Designing a nanobody against the thioesterase YbgC

The target is the acyl-CoA thioesterase YbgC from Neisseriaceae: MSKTEVSPPAAVCFQTTLAVRVDDLNYGGHLANDAVLKLVHESRLRWLAALGFSETDIGGCGLIMTAAAVQYRAQAFHGDTLRADTGIAELSAAGFTAATLLVRTSDNVAVAAVRCRMAAFDYSAGRVRRLPQAFRERLADLAEQAV

The starting nanobody, numbered sequentially along its chain, is: QVQLQESGGGLVAAGGSLRLSCAASGNLFSILFRGWYRQAPGKERELVASIFYGGLINYADSVKGRFTISRDNAKNTVYLAMASLKPEDTAVYYCAAIVLQLVSEEVSVYEASDYWGQGTQVTVSS

The two are predicted to dock like this:
């Protein structure tokens, strides 16, 4: 095996659509590698908002990405619409993984698989902390309901 | 690597003002957190002001109303404007950041790491 794989979500709990815009392109005219994380970040903001949270407030603290892995599977271009399929993995008191697959809607081709490790952040102390219990329970409920 | 460079410290009379700057440079994808810490002789380092990357600002109670943190994202620079300085504000002031960096290119892997500046002395005389 000469290729590292990033697993897509096993169970999708949130979907949204994203446009590939001209600012997302590299000089070769296709989706830039760093733009994938920016698109996934927008998807995560929408997901948090749908749950009644924000990136700065998941129960008296923030949410910070401590690691990410991105596997690029196909090029995407200006005018493409990508569906972001997000699921929760590795949920614990210490944090969780948001797994996202970006799929081009025109032909259902997977463009990128992304896994983001997320932790709670105590911004008055300036350090990571354990997930607030209510937030963790909300995510656990979503993981049980996903099909 | 990422480097944090503080500037703007010095000696000032009580009631005076100073403005600290901290510029971040190097191999960084994004800055997730920036904080100003201080350490007075014989005391533990304390967080006095911070910006979370979503824009949320926090201050220690001892500096509220006197210190203002701000940022210029185009320059990767954070500032601490210190007014109405007291002898109790005398300390070495440190800039710190949590920075997301690309660490592997086989599969693009990013990790967050903590970085600290070397510190700048602020001395407030009576």
């Amino acid at each position: 095996m000469s290729k590292t794989e990033v697993s897509p979500p096993a169970a999708v709990c949130f979907q949204t659509t994203l446009a590939v815009r001209v600012d997302d392109l590299n000089y070769g005219g296709h989706l830039a590698n760093d733009a994938v994380l920016k698109l996934v970040h927008e998807s995560r903001l929408r997901w948090l908002a749908a749950l009644g949270f924000s990136e700065t407030d998941i129960g008296g603290c923030g949410l910070i990405m401590t690691a990410a892995a991105v596997q690029y599977r196909a090029q995407a271009f200006h005018g493409d619409t990508l569906r972001a399929d997000t699921g929760i993995a590795e949920l614990s008191a210490a944090g969780f993984t948001a797994a996202t697959l970006l799929v081009r809607t025109s032909d259902n081709v997977a463009v990128a698989a992304v896994r983001c490790r997320m932790a709670a952040f105590d911004y008055s102390a300036g350090r990571v902390r354990r997930l607030p219990q209510a937030f963790r329970e909300r995510l656990a409920d979503l993981a049980e309901q996903a099909v | 690597q990422v480097q944090l460079q503080e500037s703007g410290g010095g000696l000032v009379a009580a009631g005076g003002s100073l403005r600290l700057s901290c510029a971040a440079s190097g191999n960084l994808f994004s800055i997730l957190f920036r904080g100003w810490y201080r350490q007075a002789p014989g005391k533990e380092r304390e967080l006095v002001a911070s910006i979370f990357y979503g824009g949320l600002i926090n201050y220690a109670d001892s500096v509220k109303g006197r210190f203002t943190i701000s940022r210029d994202n185009a320059k990767n620079t954070v500032y601490l404007a210190m007014a109405s300085l007291k002898p109790e504000d005398t300390a070495v002031y440190y800039c710190a950041a949590i920075v997301l960096q690309l660490v592997s290119e086989e599969v693009s892997v990013y990790e967050a790491s903590d970085y600290w500046g070397q510190g700048t002395q602020v001395t407030v005389s009576s």

All structures and binding effects here are model predictions, so experiments might show otherwise.

The first step makes L32W in CDR1 and V107T in CDR3, and predicted affinity decreases sharply from the starting design, our initial baseline. L32 rests on target I64, whereas the larger tryptophan meets target L37, H41 and M65. T107 keeps target T4 but loses Q71. The pose shifts, and binder F33 leaves target F121 and G126. Bulk at position 32 may force this rearrangement, though the two mutations are not tested apart. Neither is kept.

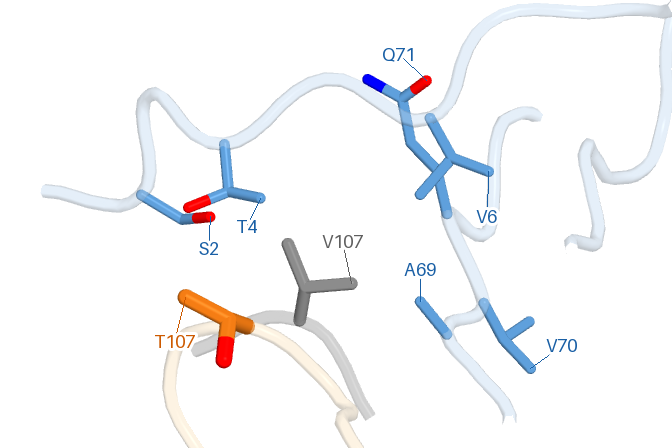
V107T near target T4, V70 and Q71, with the old side chain gray, the new one orange and target residues blue. Only one of the repeated predictions is pictured each time, with dashes for its possible hydrogen bonds; the text counts only contacts that most of the models share.

Next come F52S and N58D, both in CDR2. The variant ranks lower and is set aside. The F52 ring covers target T56, G62, I64 and F121, and serine exchanges all that for a hydrogen bond to target E55. Meanwhile, D58 loses the contact that asparagine makes with target S124. Either loss could be responsible.

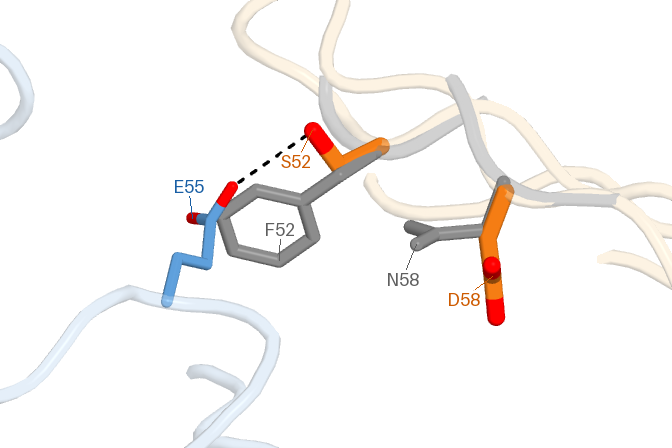
F52S and N58D with target E55, the old binder laid onto the new pose.

Pairing F29S in CDR1 with L100F in CDR3 gives a design that is inferior by the score. F29 lies against target D34 and L37 on a helix, where serine finds no lasting contact. F100 keeps target M65 and adds A67 and A68, so a wider footprint at one position does not guarantee a better design. The baseline stays.

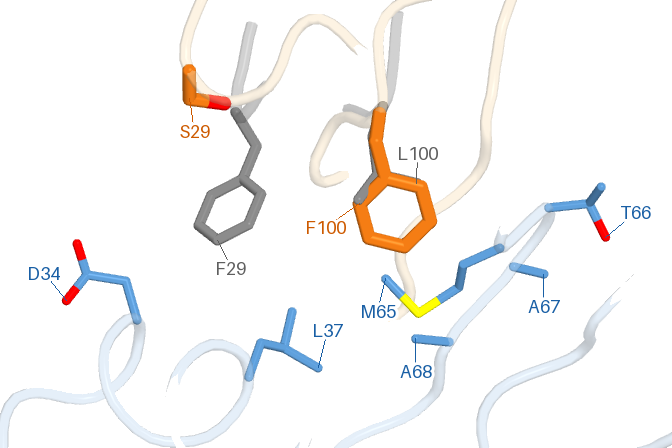
L100F and F29S among target D34, L37, M65, A67 and A68.

The following step combines L32Q and F33W in CDR1 with S108G in CDR3, and predicted affinity increases. Glutamine preserves the contact with target I64 and adds a hydrogen bond to the backbone of target M65, a natural pairing of an amide with an exposed strand. W33 sits on target F121 and G126, as phenylalanine does. G108 gives up target Y72 but retains the backbone hydrogen bond with target V70, which needs no side chain. The new glutamine bond is a plausible source of the gain, although it is not isolated. All three mutations enter the baseline.

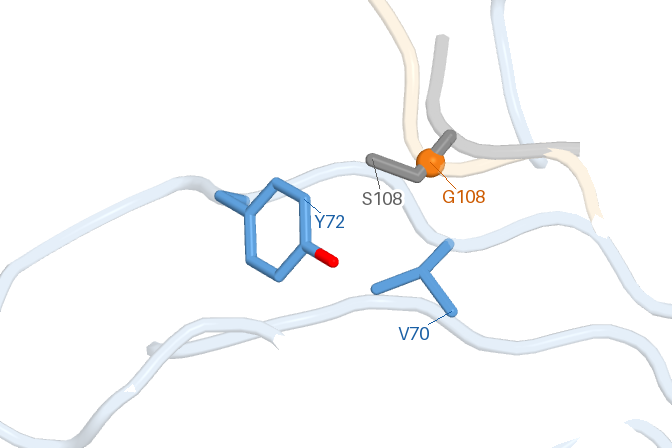
S108G beside target V70 and Y72.

With S30R in CDR1 and F52A in CDR2, the design ranks higher. S30 has no stable partner, while arginine reaches target H41, despite coming near the like charge of target R44. Alanine keeps only target Y123 of the ring's current partners, T56, F121 and Y123. Binder W33 now also lies against target Y123 and hydrogen bonds to its backbone. Removing one ring may let the other settle, or the arginine may supply the benefit. Both mutations are carried forward.

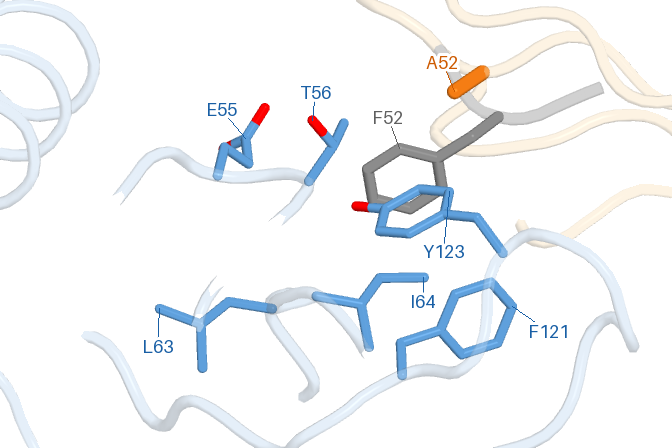
F52A with target T56, I64, F121 and Y123.

Now Q32L restores the CDR1 leucine, alongside Q101T in CDR3. Predicted affinity decreases. Leucine still touches target I64, but its hydrocarbon side chain cannot hydrogen bond to the backbone of target M65. Binder position 101 makes no steady contact in either form, which points to the lost bond as the likelier cause. Both glutamines stay.

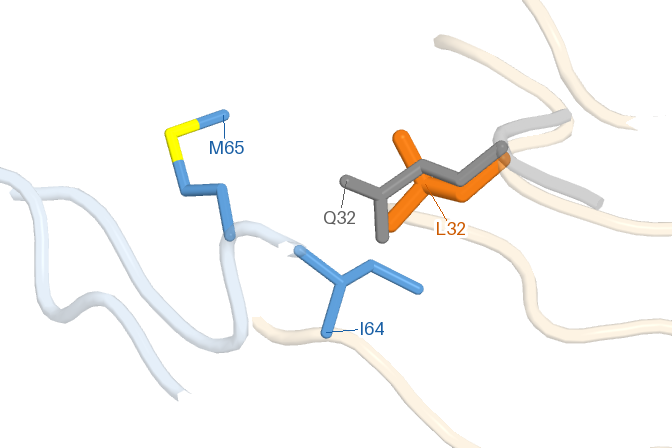
Q32L next to target I64 and M65.

L56R in CDR2 is tried with E106L and G108D in CDR3, and the result ranks far lower. R56 keeps target T56 and Y123, and binder residue 106 remains off the interface. D108 holds the backbone bond with target V70 and even adds a hydrogen bond to target Y72. However, binder W33 loses its bond to target Y123, and binder Y110 loses target V70. The cost of partly burying new charges may contribute, but the contacts do not clearly explain so large a drop. The variant is discarded.

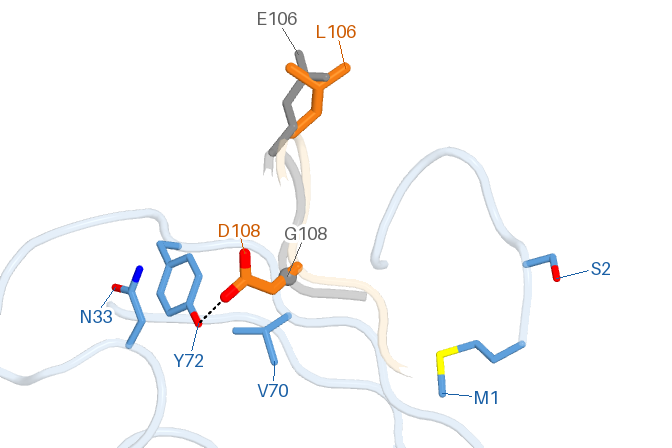
G108D and E106L with target N33, V70 and Y72.

The next mutations are R30N, A52K and V109T, one in each CDR. This design is far inferior by the score and is dropped. In the baseline, R30 meets target H41, A52 meets target Y123, and V109 grazes target A68. The variant cannot be placed reliably on the target, so its contacts are unknown. A long, charged lysine may fit poorly at position 52, but that is conjecture.

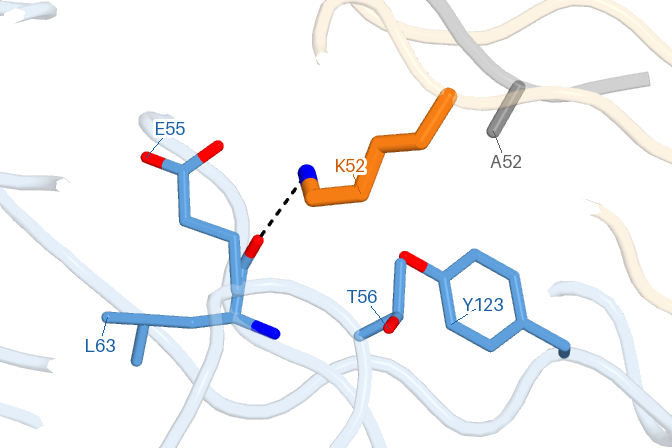
A52K with target E55, T56, L63 and Y123.

Within CDR3, E106V, G108L and Y110W together leave predicted affinity about the same. Tryptophan preserves the tyrosine's contacts with target L37, A68 and V70 and adds N33. L108 reaches target Y72, V106 brushes target K3, and the backbone bonds to target A68 and V70 persist. Against this, binder W33 loses its bond to target Y123 and binder L100 leaves target M65. Gains and losses may cancel, and the baseline is unchanged.

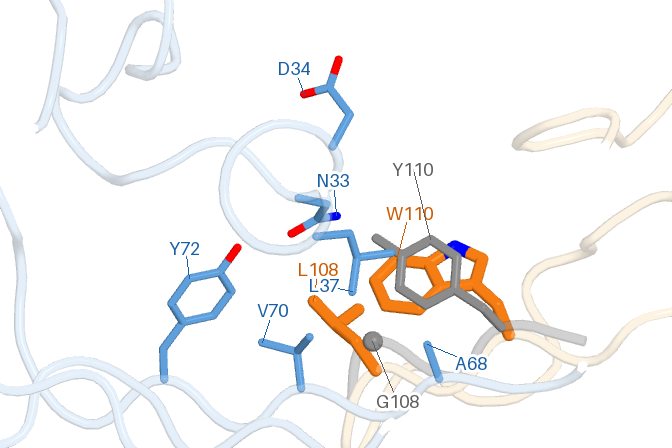
Y110W and G108L among target N33, L37, A68, V70 and Y72.

Also in CDR3 are I98M and V109S, which rank lower as a pair. Methionine touches the same target I64 and F121 as isoleucine, and S109 only skims target A68 and A69. Elsewhere, binder W33 loses its hydrogen bond and binder L100 slips off target M65. A flexible methionine may support this hydrophobic patch less well than a branched isoleucine. Neither mutation is retained.

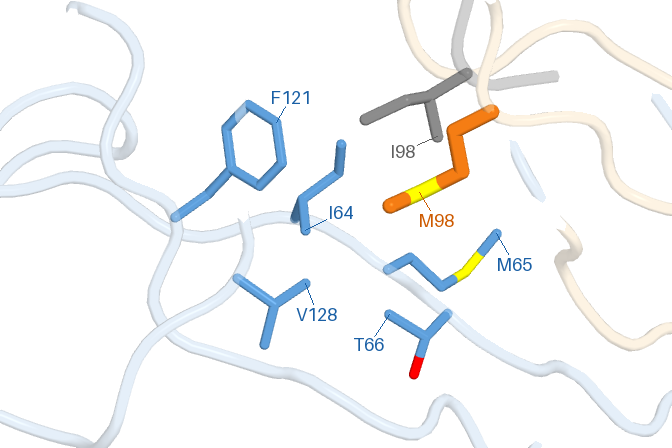
I98M near target I64, M65 and F121.

Two methionines come next, F29M in CDR1 and A112M in CDR3, and predicted affinity decreases. M29 holds target L37 but loses D34. M112 keeps the backbone bond with target T66 and extends to target I64, while binder I98 loses its own contact there. The longer side chain may simply displace a neighbor, and the missing ring at 29 may cost something too. The baseline stands.

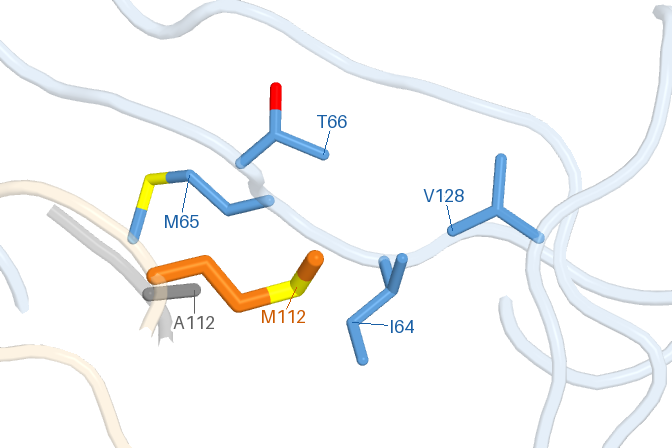
A112M beside target I64, T66 and V128.

The CDR3 pair L100F and Y110I is far inferior by the score. F100 adds target T66 to M65. I110 keeps target L37 and the backbone bond with target A68, but no longer packs against A68 or V70. The hydrogen bonds from binder Q32 and W33 also disappear. A broad ring at 110 seems able to bridge the target's helix and strand in a way that isoleucine cannot. The pair is rejected.

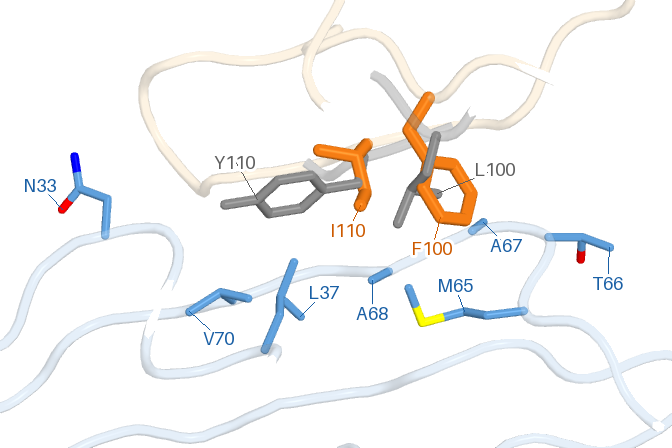
Y110I and L100F with target L37, M65, T66, A68 and V70.

When R30K in CDR1 joins S50D and Y53F in CDR2, predicted affinity decreases greatly. Both R30 and Y53 lean on target H41, but lysine hardly reaches it and phenylalanine has no steady partner. D50, like serine, only grazes target Y123, yet brings a charge to the interface, and binder W33 loses its bond there. Even conservative substitutions can evidently accompany a loss of contact. None is kept.

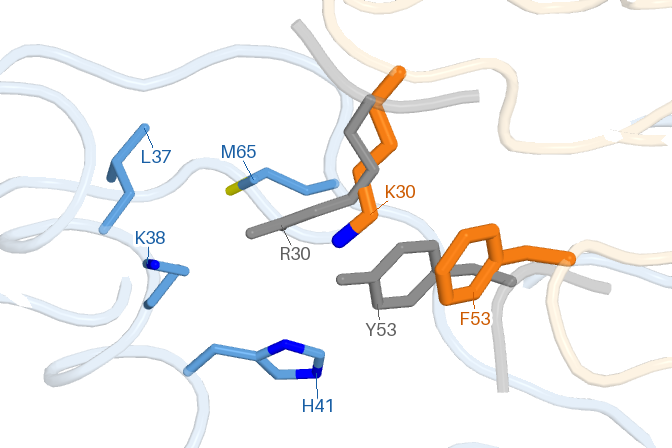
R30K and Y53F near target L37, K38 and H41.

Another step makes F29V in CDR1 with S50Y and A52G in CDR2. It ranks far lower and is not adopted. Valine loses target L37 and scarcely meets D34, and glycine gives up the alanine's contact with target Y123. Y50 moves onto target T56 and Y123, while binder W33 loses target G126 and its hydrogen bond, and binder Q32 leaves target I64. This suggests too little side chain at 29 and too much at 50.

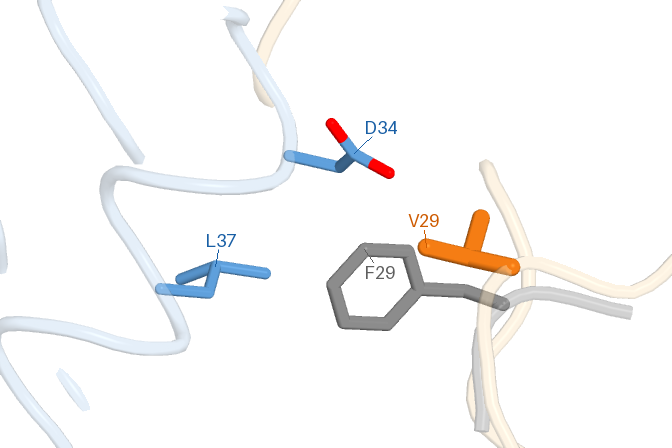
F29V facing target D34 and L37.

R30K in CDR1 is then combined with L100G and Y110T in CDR3, and predicted affinity decreases steeply. No trustworthy pose emerges, so only the old contacts can be read: R30 on target H41, L100 on target M65, and Y110 on target L37, A68 and V70. Shrinking the two CDR3 side chains probably removes much of the loop's nonpolar contact surface. The baseline is retained.

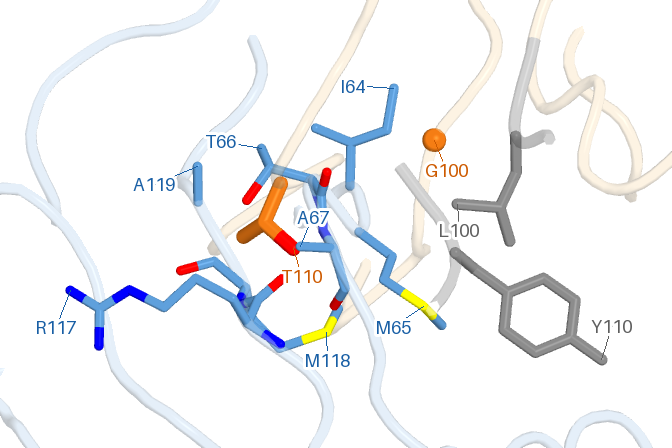
Y110T and L100G near target I64, M65, T66 and A67, with the variant laid onto the earlier design's pose.

W33Y in CDR1, with E106V and Y110S in CDR3, proves far inferior by the score. Y33 still touches target F121 and Y123, but lacks the hydrogen bond and the contact with target G126. S110 keeps only its backbone bond with target A68, and V106 stays clear of the target. Binder A52 and L56 also come away from target Y123. Backbone pairing apparently cannot make up for the lost side-chain contacts, and the variant is dropped.

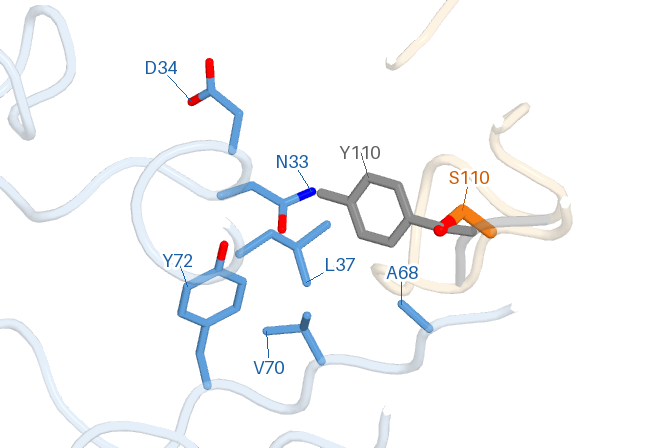
Y110S with target L37, A68 and V70.

After N58T in CDR2 and E106G in CDR3, the design ranks about level with the baseline. Threonine touches target S124 just as asparagine does, and binder residue 106 has no stable contact either way. Binder V107 gains a backbone hydrogen bond to target T4 without evident benefit. These mutations appear tolerated, but are not carried forward.

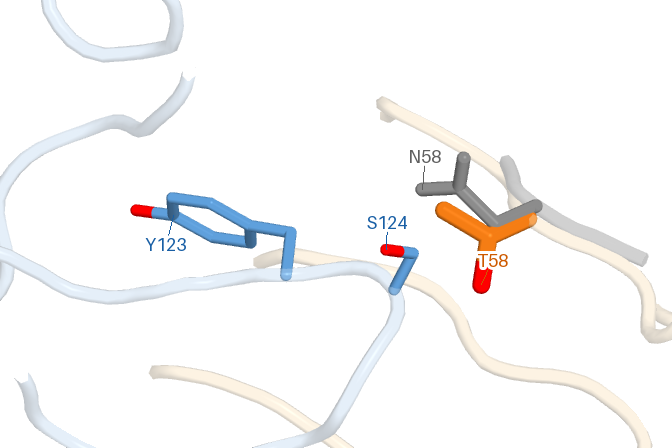
N58T beside target Y123 and S124.

With S50L in CDR2 and E111T in CDR3, predicted affinity decreases sharply. Binder residue 111 only brushes target T66 and A67 before and after, whereas L50 trades a light touch on target Y123 for packing against F121. Binder W33 gains target T56 but loses G126 and its bond to Y123, and binder Q32 leaves target I64. New hydrogen bonds from framework Y37 to the target backbone do not compensate. As with tyrosine at 50, crowding of W33 is a reasonable inference, and the pair is not kept.

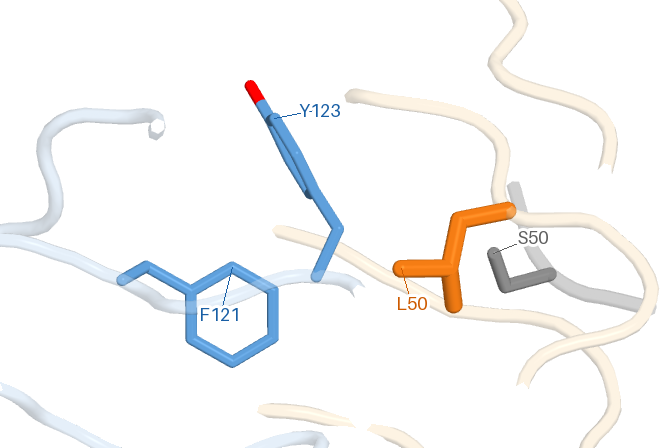
S50L next to target F121 and Y123.

The best design overall carries S30R, L32Q, F33W, F52A and S108G. It ranks far higher than the start, and its interface is predicted with confidence.

Its sequence is: QVQLQESGGGLVAAGGSLRLSCAASGNLFRIQWRGWYRQAPGKERELVASIAYGGLINYADSVKGRFTISRDNAKNTVYLAMASLKPEDTAVYYCAAIVLQLVSEEVGVYEASDYWGQGTQVTVSS

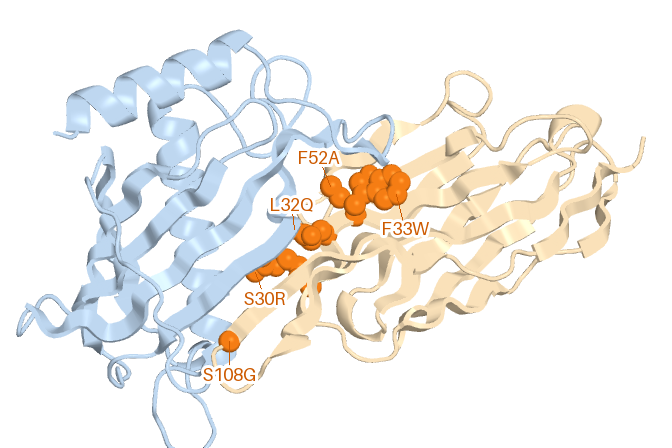
The whole final complex, with the target pale blue, the binder pale orange and side chains that differ from the start as orange spheres.

What does this target want from a binder? Every step changes several residues, so preferences at single positions are inferences. The predictions favor a CDR3 that pairs with the target's strand, through backbone bonds from binder 108, 110 and 112 to target V70, A68 and T66. They also favor a large aromatic at binder 110, spanning target L37, A68 and V70. Tyrosine serves and tryptophan appears tolerated, while every design with isoleucine, threonine or serine there ranks far lower. Binder I98 and L100 supply aliphatic packing on target I64, F121 and M65.

In the other loops, the predictions favor binder F29 against target D34 and L37, binder R30 and Y53 against target H41, and side chains that can both pack and hydrogen bond: Q32 to the backbone of target M65, and W33 to that of target Y123. Alongside W33, they favor small residues, serine at 50 and alanine at 52.

Binder 106 lies largely outside the interface and appears permissive, and 58 accepts threonine. The predictions argue against bulk or charge at binder 50, tryptophan at 32, and removing the rings at 29 or 110, with weaker evidence against new charges at 52, 56, 58 and 108. An added contact is not expected to improve binding when it dislodges those around it.